The target is a PqqD family protein from Parasphingorhabdus sp.

Target sequence: MATLRFGKLNLQRSPVSTDFDNKAYAVADGVSWTETGGDLVLFESKNGAYVGLNPTSSAIWRALIQGCSADEIVEKLVEQFNAETEILNQDVAQFLDQMVSRGLVLEIT

Starting antibody Fv, with heavy and light chains each numbered sequentially: VH: QVQLQESGPGLVKPSQTLSLTCTVSGYSEETIYRENWIRQHPGKGLEWIGYIFYNGRTYYNPSLKSRVTISRDTSKNQFSLKLSSVTAADTAVYYCARKEEKIWYWGQGTLVTVSS VL: DVVMTQSPLSLPVTLGQPASISCRSSQSLLLSVDFYELEWFQQRPGQSPRLLIYGGLNRASGVPDRFSGSGSGTDFTLKISRVEAEDVGVYYCYQKYTHPRTFGQGTKLEIK

This is the structural model for those sequences.
């Protein structure tokens, strides 16, 4: 029986490249998700880990699974949130960096 | 404020290429936007033709894909539509439209008639 | 392709009365809680389209508060609480969830 764990993803506002040229992303194998209270919870079956996404991260994930490029994700966020485009660029870059480093998302060239 | 104006011939003969240009004037600080072509057949609804994204990537309606080209000339603040091999079924009012954050800017539309 | 189905296609309304226009999509347009990739446009006679509602629920800048959007997932409604003479025109729903972008057939609002 797999051990259940809960974790939260928090976006950091630290220097991360926002140059999205020629990068595509895909959900890694063994990752599923469900809604809890309007936010997404990701489940990674290989390690039995759960990752809770806040509202911003949930919107990024939904756009990602639609096949949006990072630039298209930023466009969708600027429609929804009253934040500057540069802030949202950073949020998307931070999310993708964290998802790739956690093995939940794969960078495809 | 951003303003858009379509220009091009109002009459095109069958089998020719329909060519329209949209001139974008005014100022916007937005760096992410889509520049669309949308048409409306006489007495009918709106049909999306395609757009060019701010980074130059293009997306076309599959129903028109082999006949459509959308391009941008940033030095002239213009984007253009070319629709090849036209028939009478391509007679419509053609709009250019720019989508920014929460804002759409539309040209006034130009009627293009395809007739012998 | 996402099919957008509007009803009614013709909507005669008495001045000062409410109006309601339905739009149904062939698949969910959900981006996030209370935000959908659906927009409503108004086209007055002889004019270009004008954005009324974005995100399914949100009034665009400069749009009178008698216009409101509601709905969820696949089922959306545009309401006008009190129809005025200037509201005559054709109303379109539009999805930007996926490519190709698609419009509903349009609803022609007339004063009877």
């Amino acid at each position: 029986m797999a051990t259940l764990r809960f974790g939260k993803l928090n976006l950091q506002r630290s220097p991360v490249s926002t140059d999205f040229d020629n990068k595509a992303y895909a959900v890694a194998d063994g990752v599923s998700w469900t809604e809890t209270g309007g936010d997404l919870v990701l489940f990674e079956s290989k390690n039995g880990a759960y990752v809770g996404l806040n509202p911003t991260s949930s919107a990024i994930w939904r756009a990602l699974i639609q096949g949006c490029s990072a630039d298209e994700i930023v466009e969708k966020l600027v429609e929804q949130f009253n934040a500057e485009t540069e802030i949202l660029n950073q949020d998307v870059a931070q999310f993708l960096d964290q998802m790739v480093s956690r093995g939940l998302v794969l960078e495809i060239t | 404020q951003v303003q858009l104006q379509e220009s091009g011939p109002g009459l095109v003969k069958p089998s020719q290429t329909l060519s329209l240009t949209c001139t974008v004037s005014g100022y916007s600080e937005e760096t992410i936007y889509r520049e669309n072509w949308i048409r409306q057949h006489p007495g009918k609804g709106l049909e999306w033709i395609g757009y060019i994204f701010y980074n130059g990537r293009t997306y076309y309606n599959p129903s028109l894909k082999s006949r459509v080209t959308i391009s941008r000339d940033t030095s002239k603040n213009q984007f253009s539509l070319k629709l090849s091999s036209v028939t009478a079924a391509d007679t419509a009012v053609y709009y250019c439209a720019r989508k920014e954050e929460k804002i759409w800017y539309w040209g006034q539309g130009t009627l293009v008639t395809v007739s012998s | 392709d996402v099919v957008m189905t509007q009803s009614p296609l013709s909507l005669p309304v008495t001045l000062g009365q409410p109006a309601s226009i339905s739009c149904r999509s062939s698949q969910s347009l959900l981006l996030s809680v209370d935000f959908y990739e659906l927009e409503w446009f108004q086209q007055r006679p002889g004019q270009s389209p004008r954005l009324l509602i974005y995100g399914g629920l949100n009034r665009a800048s400069g749009v009178p508060d008698r216009f409101s959007g509601s709905g969820s997932g696949t089922d959306f409604t545009l309401k006008i609480s009190r129809v005025e003479a200037e509201d005559v025109g054709v109303y379109y729903c539009y999805q930007k969830y996926t490519h190709p972008r698609t419009f509903g057939q349009g609803t022609k609002l007339e004063i009877k």

Every structure and outcome here is a model's prediction, and none is a laboratory measurement.

Problem. Light L30, in CDR-L1, rests against target R62. What does the swap L30I do?

Solution. Predicted affinity increases, and this mutant becomes the working design. Isoleucine touches the same arginine, so the contacts do not explain the gain, though its earlier branch point may suit the loop.

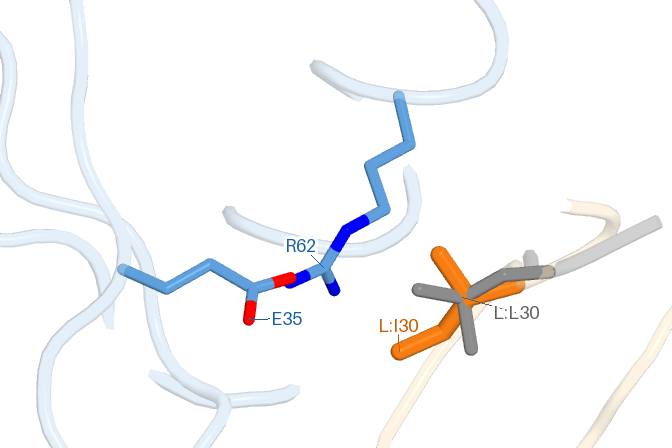
Light L30I near target E35 and R62, with the old side chain gray, the new one orange and target residues blue. These views use one predicted model apiece and draw its polar contacts as dashes; the discussion ignores those that don't recur across predictions.

Problem. Heavy E101 in CDR-H3 lies against target V78. Light E37 in CDR-L1 packs and forms a salt bridge with target K76, close to the like-charged E79. How does heavy E101W + light E37D fare?

Solution. It comes out behind in the prediction and is dropped. Tryptophan spreads over target E75, V78 and T85, while heavy F53 loses E75. The shorter aspartate keeps the salt bridge but not the packing. Either swap could be responsible.

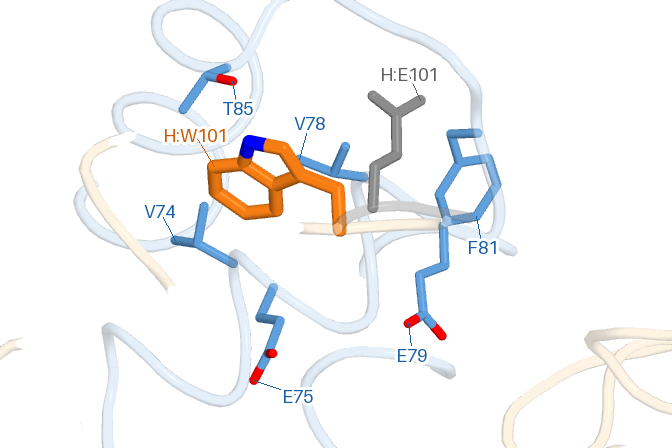
Heavy E101W near target E75, V78, E79 and T85.

Problem. Heavy F53 in CDR-H2 lies across target D71, E72 and E75. What follows from F53I?

Solution. Predicted affinity decreases sharply, so F53 stays. The model cannot place this mutant on the target with confidence. A flat ring probably covers this stretch of helix in a way that a branched side chain cannot.

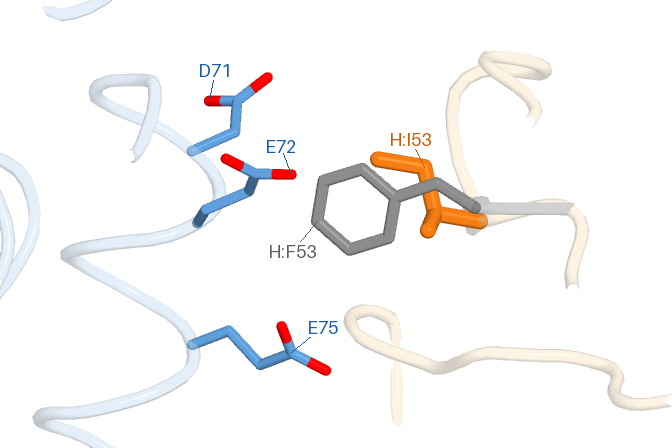
Heavy F53I laid onto the earlier design's pose, with target D71, E72 and E75.

Problem. Light Y97 in CDR-L3 leans on target Q66. What is the effect of Y97V?

Solution. The mutant is more likely to bind, by the model, and the swap is kept. Valine still meets Q66, so that contact apparently needs neither ring nor hydroxyl. The source of the gain is unclear.

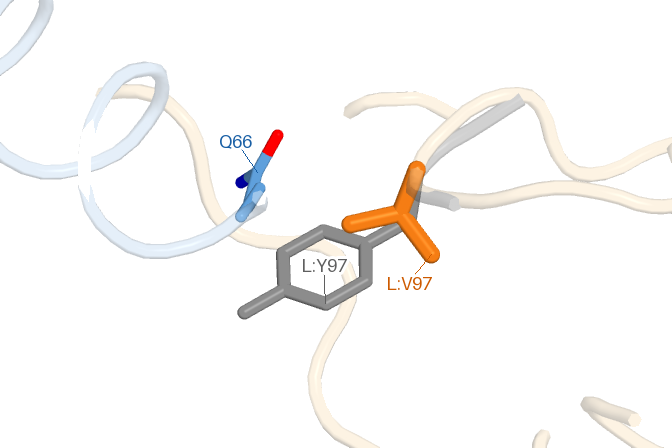
Light Y97V beside target Q66.

Problem. Heavy Y59 in CDR-H2 hydrogen-bonds to target E72. What happens with Y59F, which removes the hydroxyl?

Solution. Predicted affinity holds about level, and the tyrosine stays. Phenylalanine only grazes E72. The lost bond seems to be worth little, perhaps because water serves the glutamate equally well.

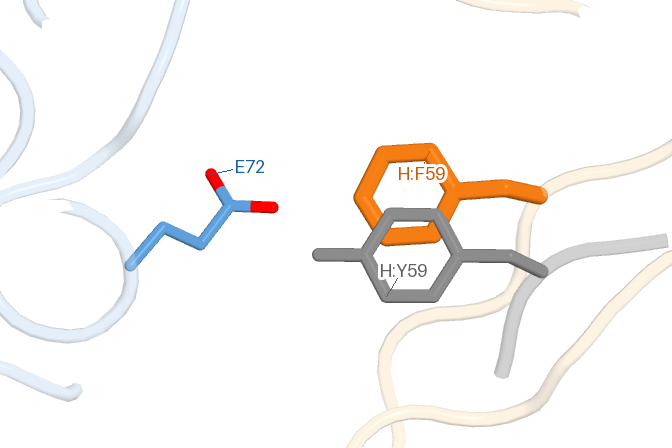
Heavy Y59F beside target E72.

Problem. Heavy F53 covers target D71, E72 and E75. How does the smaller, polar ring of F53H compare?

Solution. This mutant falls behind in the prediction and is set aside. Histidine trades the packing for a hydrogen bond to target E75. Heavy N55 gains a bond to target D71, but heavy Y54 loses D71 and heavy I32 loses target V74. Even among acidic residues, broad nonpolar cover appears to matter more here than a polar bond.

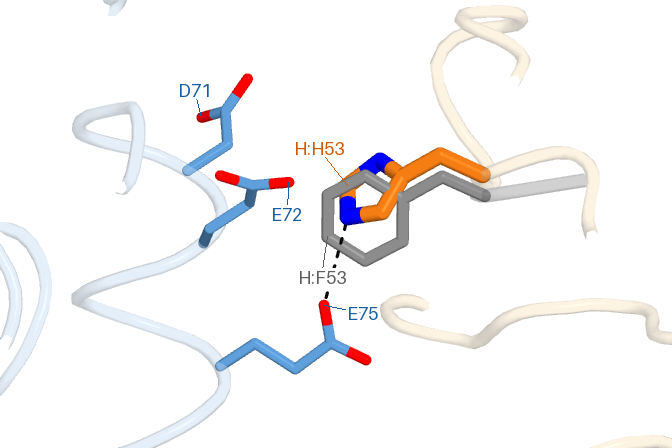
Heavy F53H with target D71, E72 and E75.

Problem. Heavy Y54 in CDR-H2 both packs against and hydrogen-bonds to target D71. What does Y54M do?

Solution. The prediction scarcely moves, and the swap is not adopted. Methionine makes no lasting target contact. At target E72, heavy Y59 gains packing and heavy R34 loses a salt bridge. Y54 therefore looks dispensable, unlike its neighbor.

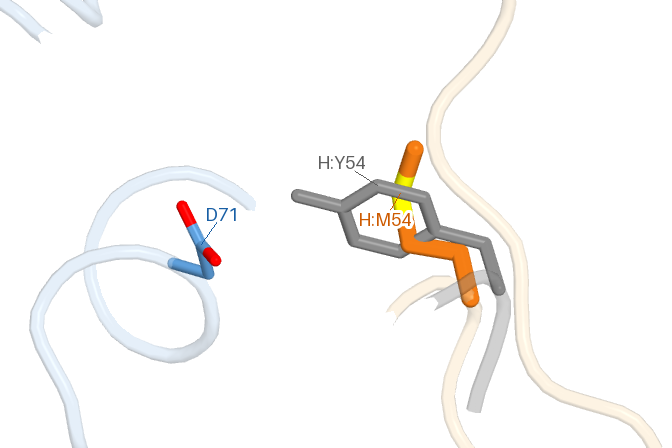
Heavy Y54M near target D71.

Problem. Light L31 in CDR-L1 sits against target A59 and K76, and its backbone hydrogen-bonds to target R62. How does L31W fare?

Solution. By the model it is less likely to bind, so leucine remains. Tryptophan keeps those contacts, adds target A63 and L77, and bonds to Q80, while heavy E30 gains a bond to target T85. However, light K96 loses its backbone bond to target K76, and light V97 leaves Q66. The bulky ring may make room for itself at the expense of CDR-L3.

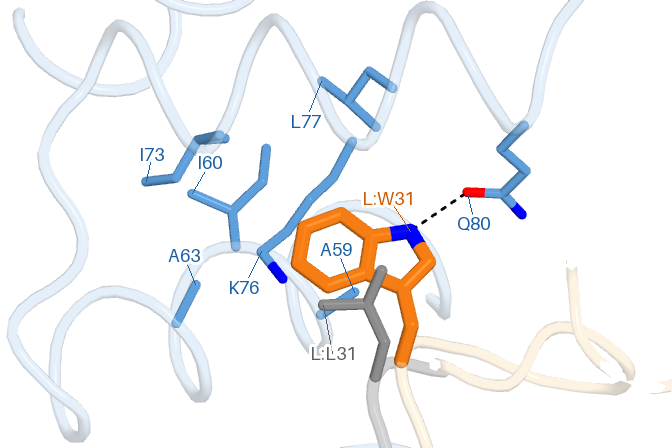
Light L31W among target A59, A63, K76, L77 and Q80.

Problem. In CDR-H3, heavy E101 touches target V78, while heavy K102 lies along target E79 and hydrogen-bonds to N82. What comes of E101V + K102R?

Solution. The pair comes out ahead in the prediction, and both swaps enter the working design. Valine packs on target V78 and E79. Arginine keeps the lysine's contacts and adds hydrogen bonds to the backbone of target E79 and Q80. Elsewhere, heavy N55 bonds to target D71 and heavy I32 loses V74. Removing an acid from an acidic neighborhood may help, as may arginine's extra donors at the helix end, but the credit cannot be divided.

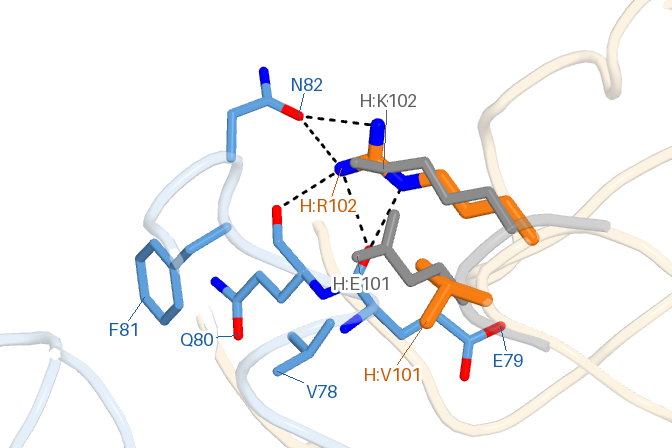
Heavy E101V + K102R with target V78, E79, Q80 and N82.

Problem. Light S32 in CDR-L1 hydrogen-bonds to target Q80. What does S32K change?

Solution. Predicted affinity decreases, and serine is retained. Lysine lies against target A59, Q80 and F81 without making that bond, and light E37 sits near the like-charged target E79. A long, charged side chain is probably a poor substitute for a small polar one on this partly nonpolar patch.

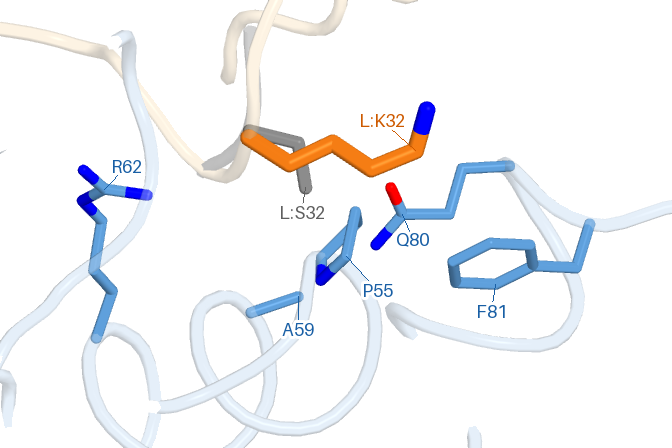
Light S32K near target A59, R62, Q80 and F81.

Problem. Light I30 rests on target R62. How does I30F compare?

Solution. The mutant lands far behind in the prediction and is discarded. Phenylalanine still touches R62, but light V33 comes away from target G38. The ring may disturb CDR-L1, although so small a change in contacts hardly explains so large a drop.

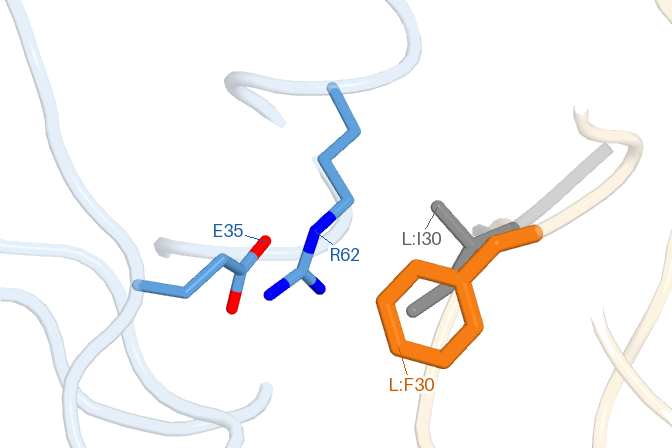
Light I30F near target E35 and R62.

Problem. Heavy R34 in CDR-H1 forms salt bridges with target E72 and E75 and also packs against E75. What is the result of R34S?

Solution. Predicted affinity increases, and the swap is carried forward. Serine has no stable contact with the target, but new hydrogen bonds appear: heavy Y51 to target E72, light Q27 to target Q66, and light T98 to the Q66 backbone. Removing the long arginine may let both chains settle more favorably, outweighing the lost salt bridges.

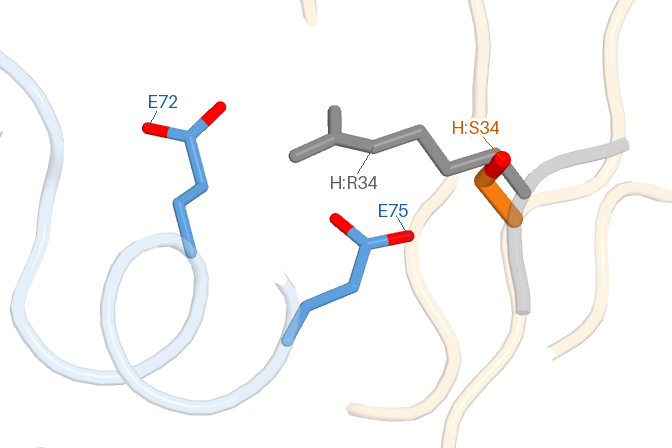
Heavy R34S near target E72 and E75.

Problem. In CDR-H2, heavy R57 hydrogen-bonds to target S69, while heavy Y59 bonds to S69 and E72 and packs on E72. How does R57P + Y59N fare?

Solution. By the model it is about as likely to bind as the working design, which stays unchanged. Proline merely brushes target N22, and asparagine hardly reaches E72. As with Y59F, these polar contacts seem to contribute little, though the two swaps could offset each other.

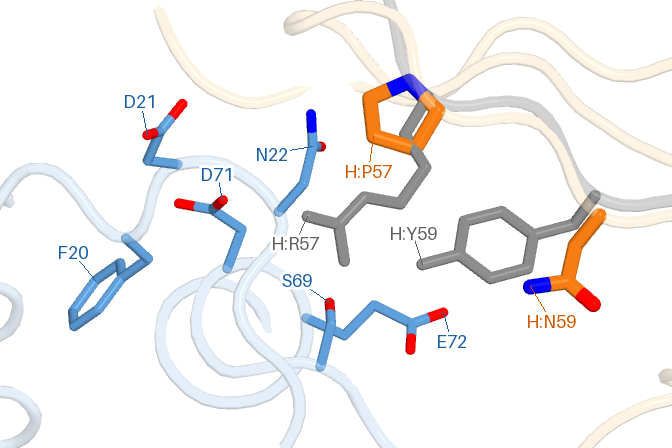
Heavy R57P + Y59N near target N22, S69 and E72.

Problem. Light F35 in CDR-L1 lies over target E79 and Q80. What does F35L do?

Solution. Predicted affinity decreases steeply, so the ring stays. Leucine touches target Q80 and F81 instead. Heavy V101 picks up packing on E79 and light L31 on Q80, but Q80 loses its bond to light S32 and its backbone bond to heavy R102. The phenylalanine probably holds this helix end in position for both chains.

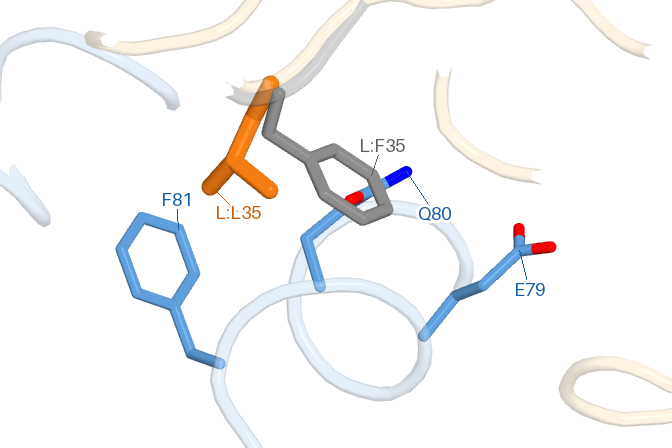
Light F35L with target E79, Q80 and F81.

Problem. Heavy F53 still spans target D71, E72 and E75. What does F53I do now that heavy S34, V101 and R102 and light V97 are present?

Solution. The mutant comes out behind in the prediction, though less drastically than before, and is not kept. Isoleucine manages only a glancing contact with D71. The intervening swaps may cushion the loss without replacing the ring's coverage.

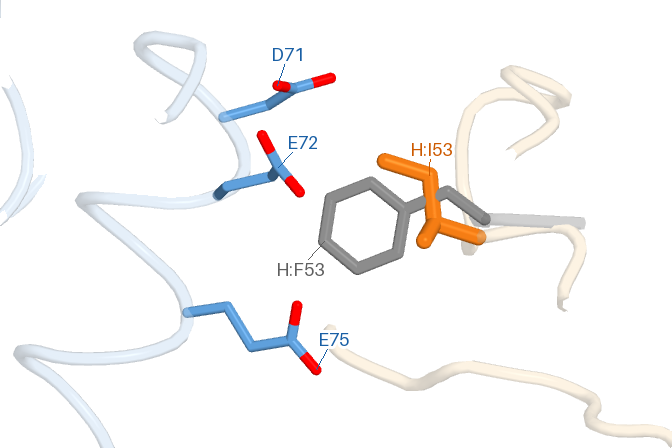
Heavy F53I with target D71, E72 and E75.

Problem. Light V97 touches target Q66. What is the effect of V97F?

Solution. Predicted affinity is essentially unchanged, and valine stays. Phenylalanine reaches target R62 and A63 as well as Q66, but light T98 loses its bond to the Q66 backbone. Heavy V101 gains packing on target E79, and heavy R102 trades its bond to N82 for packing. Since a ring is tolerated here, size alone is unlikely to explain the earlier advantage of valine over tyrosine.

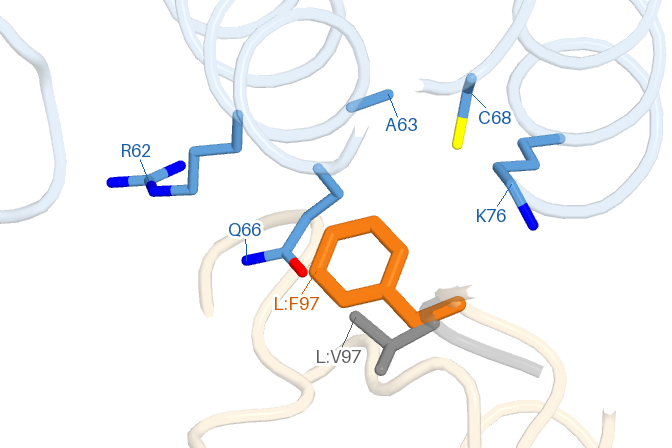
Light V97F with target R62, A63 and Q66.

The best design overall carries heavy R34S + E101V + K102R and light L30I + Y97V. It comes out far ahead of the start in the prediction, with a confidently modelled interface.

Final sequence: VH: QVQLQESGPGLVKPSQTLSLTCTVSGYSEETIYSENWIRQHPGKGLEWIGYIFYNGRTYYNPSLKSRVTISRDTSKNQFSLKLSSVTAADTAVYYCARKEVRIWYWGQGTLVTVSS VL: DVVMTQSPLSLPVTLGQPASISCRSSQSLILSVDFYELEWFQQRPGQSPRLLIYGGLNRASGVPDRFSGSGSGTDFTLKISRVEAEDVGVYYCYQKVTHPRTFGQGTKLEIK

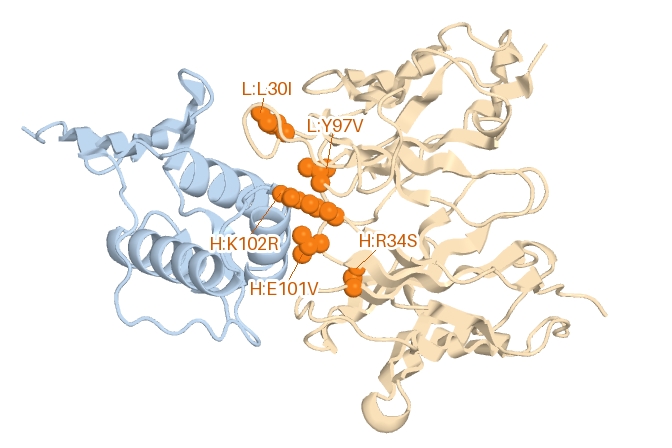
The final complex, with the target pale blue, the binder pale orange and the side chains that differ from the start as orange spheres.

Against this target, the predictions favor two phenylalanines on the acidic helix: heavy F53 over target D71, E72 and E75, and light F35 over target E79 and Q80. They also favor compact side chains along the light chain, with isoleucine at 30 against target R62, leucine at 31 against A59 and K76, and serine at 32 bonding to Q80. At light 97, valine or phenylalanine serves against target Q66.

On the heavy chain, the model prefers serine to arginine at 34, and valine at 101 together with arginine at 102 for target V78 through N82. Heavy 54, 57 and 59 appear tolerant. Salt bridges from heavy K99 and light K96 to target E79, and from light E37 to target K76, persist in the best design, but none is tested alone.

The predictions argue against giving up either key phenylalanine, placing large rings at light 30 or 31, or putting lysine at light 32. On this surface they appear to reward fit more reliably than extra contacts or opposite charges.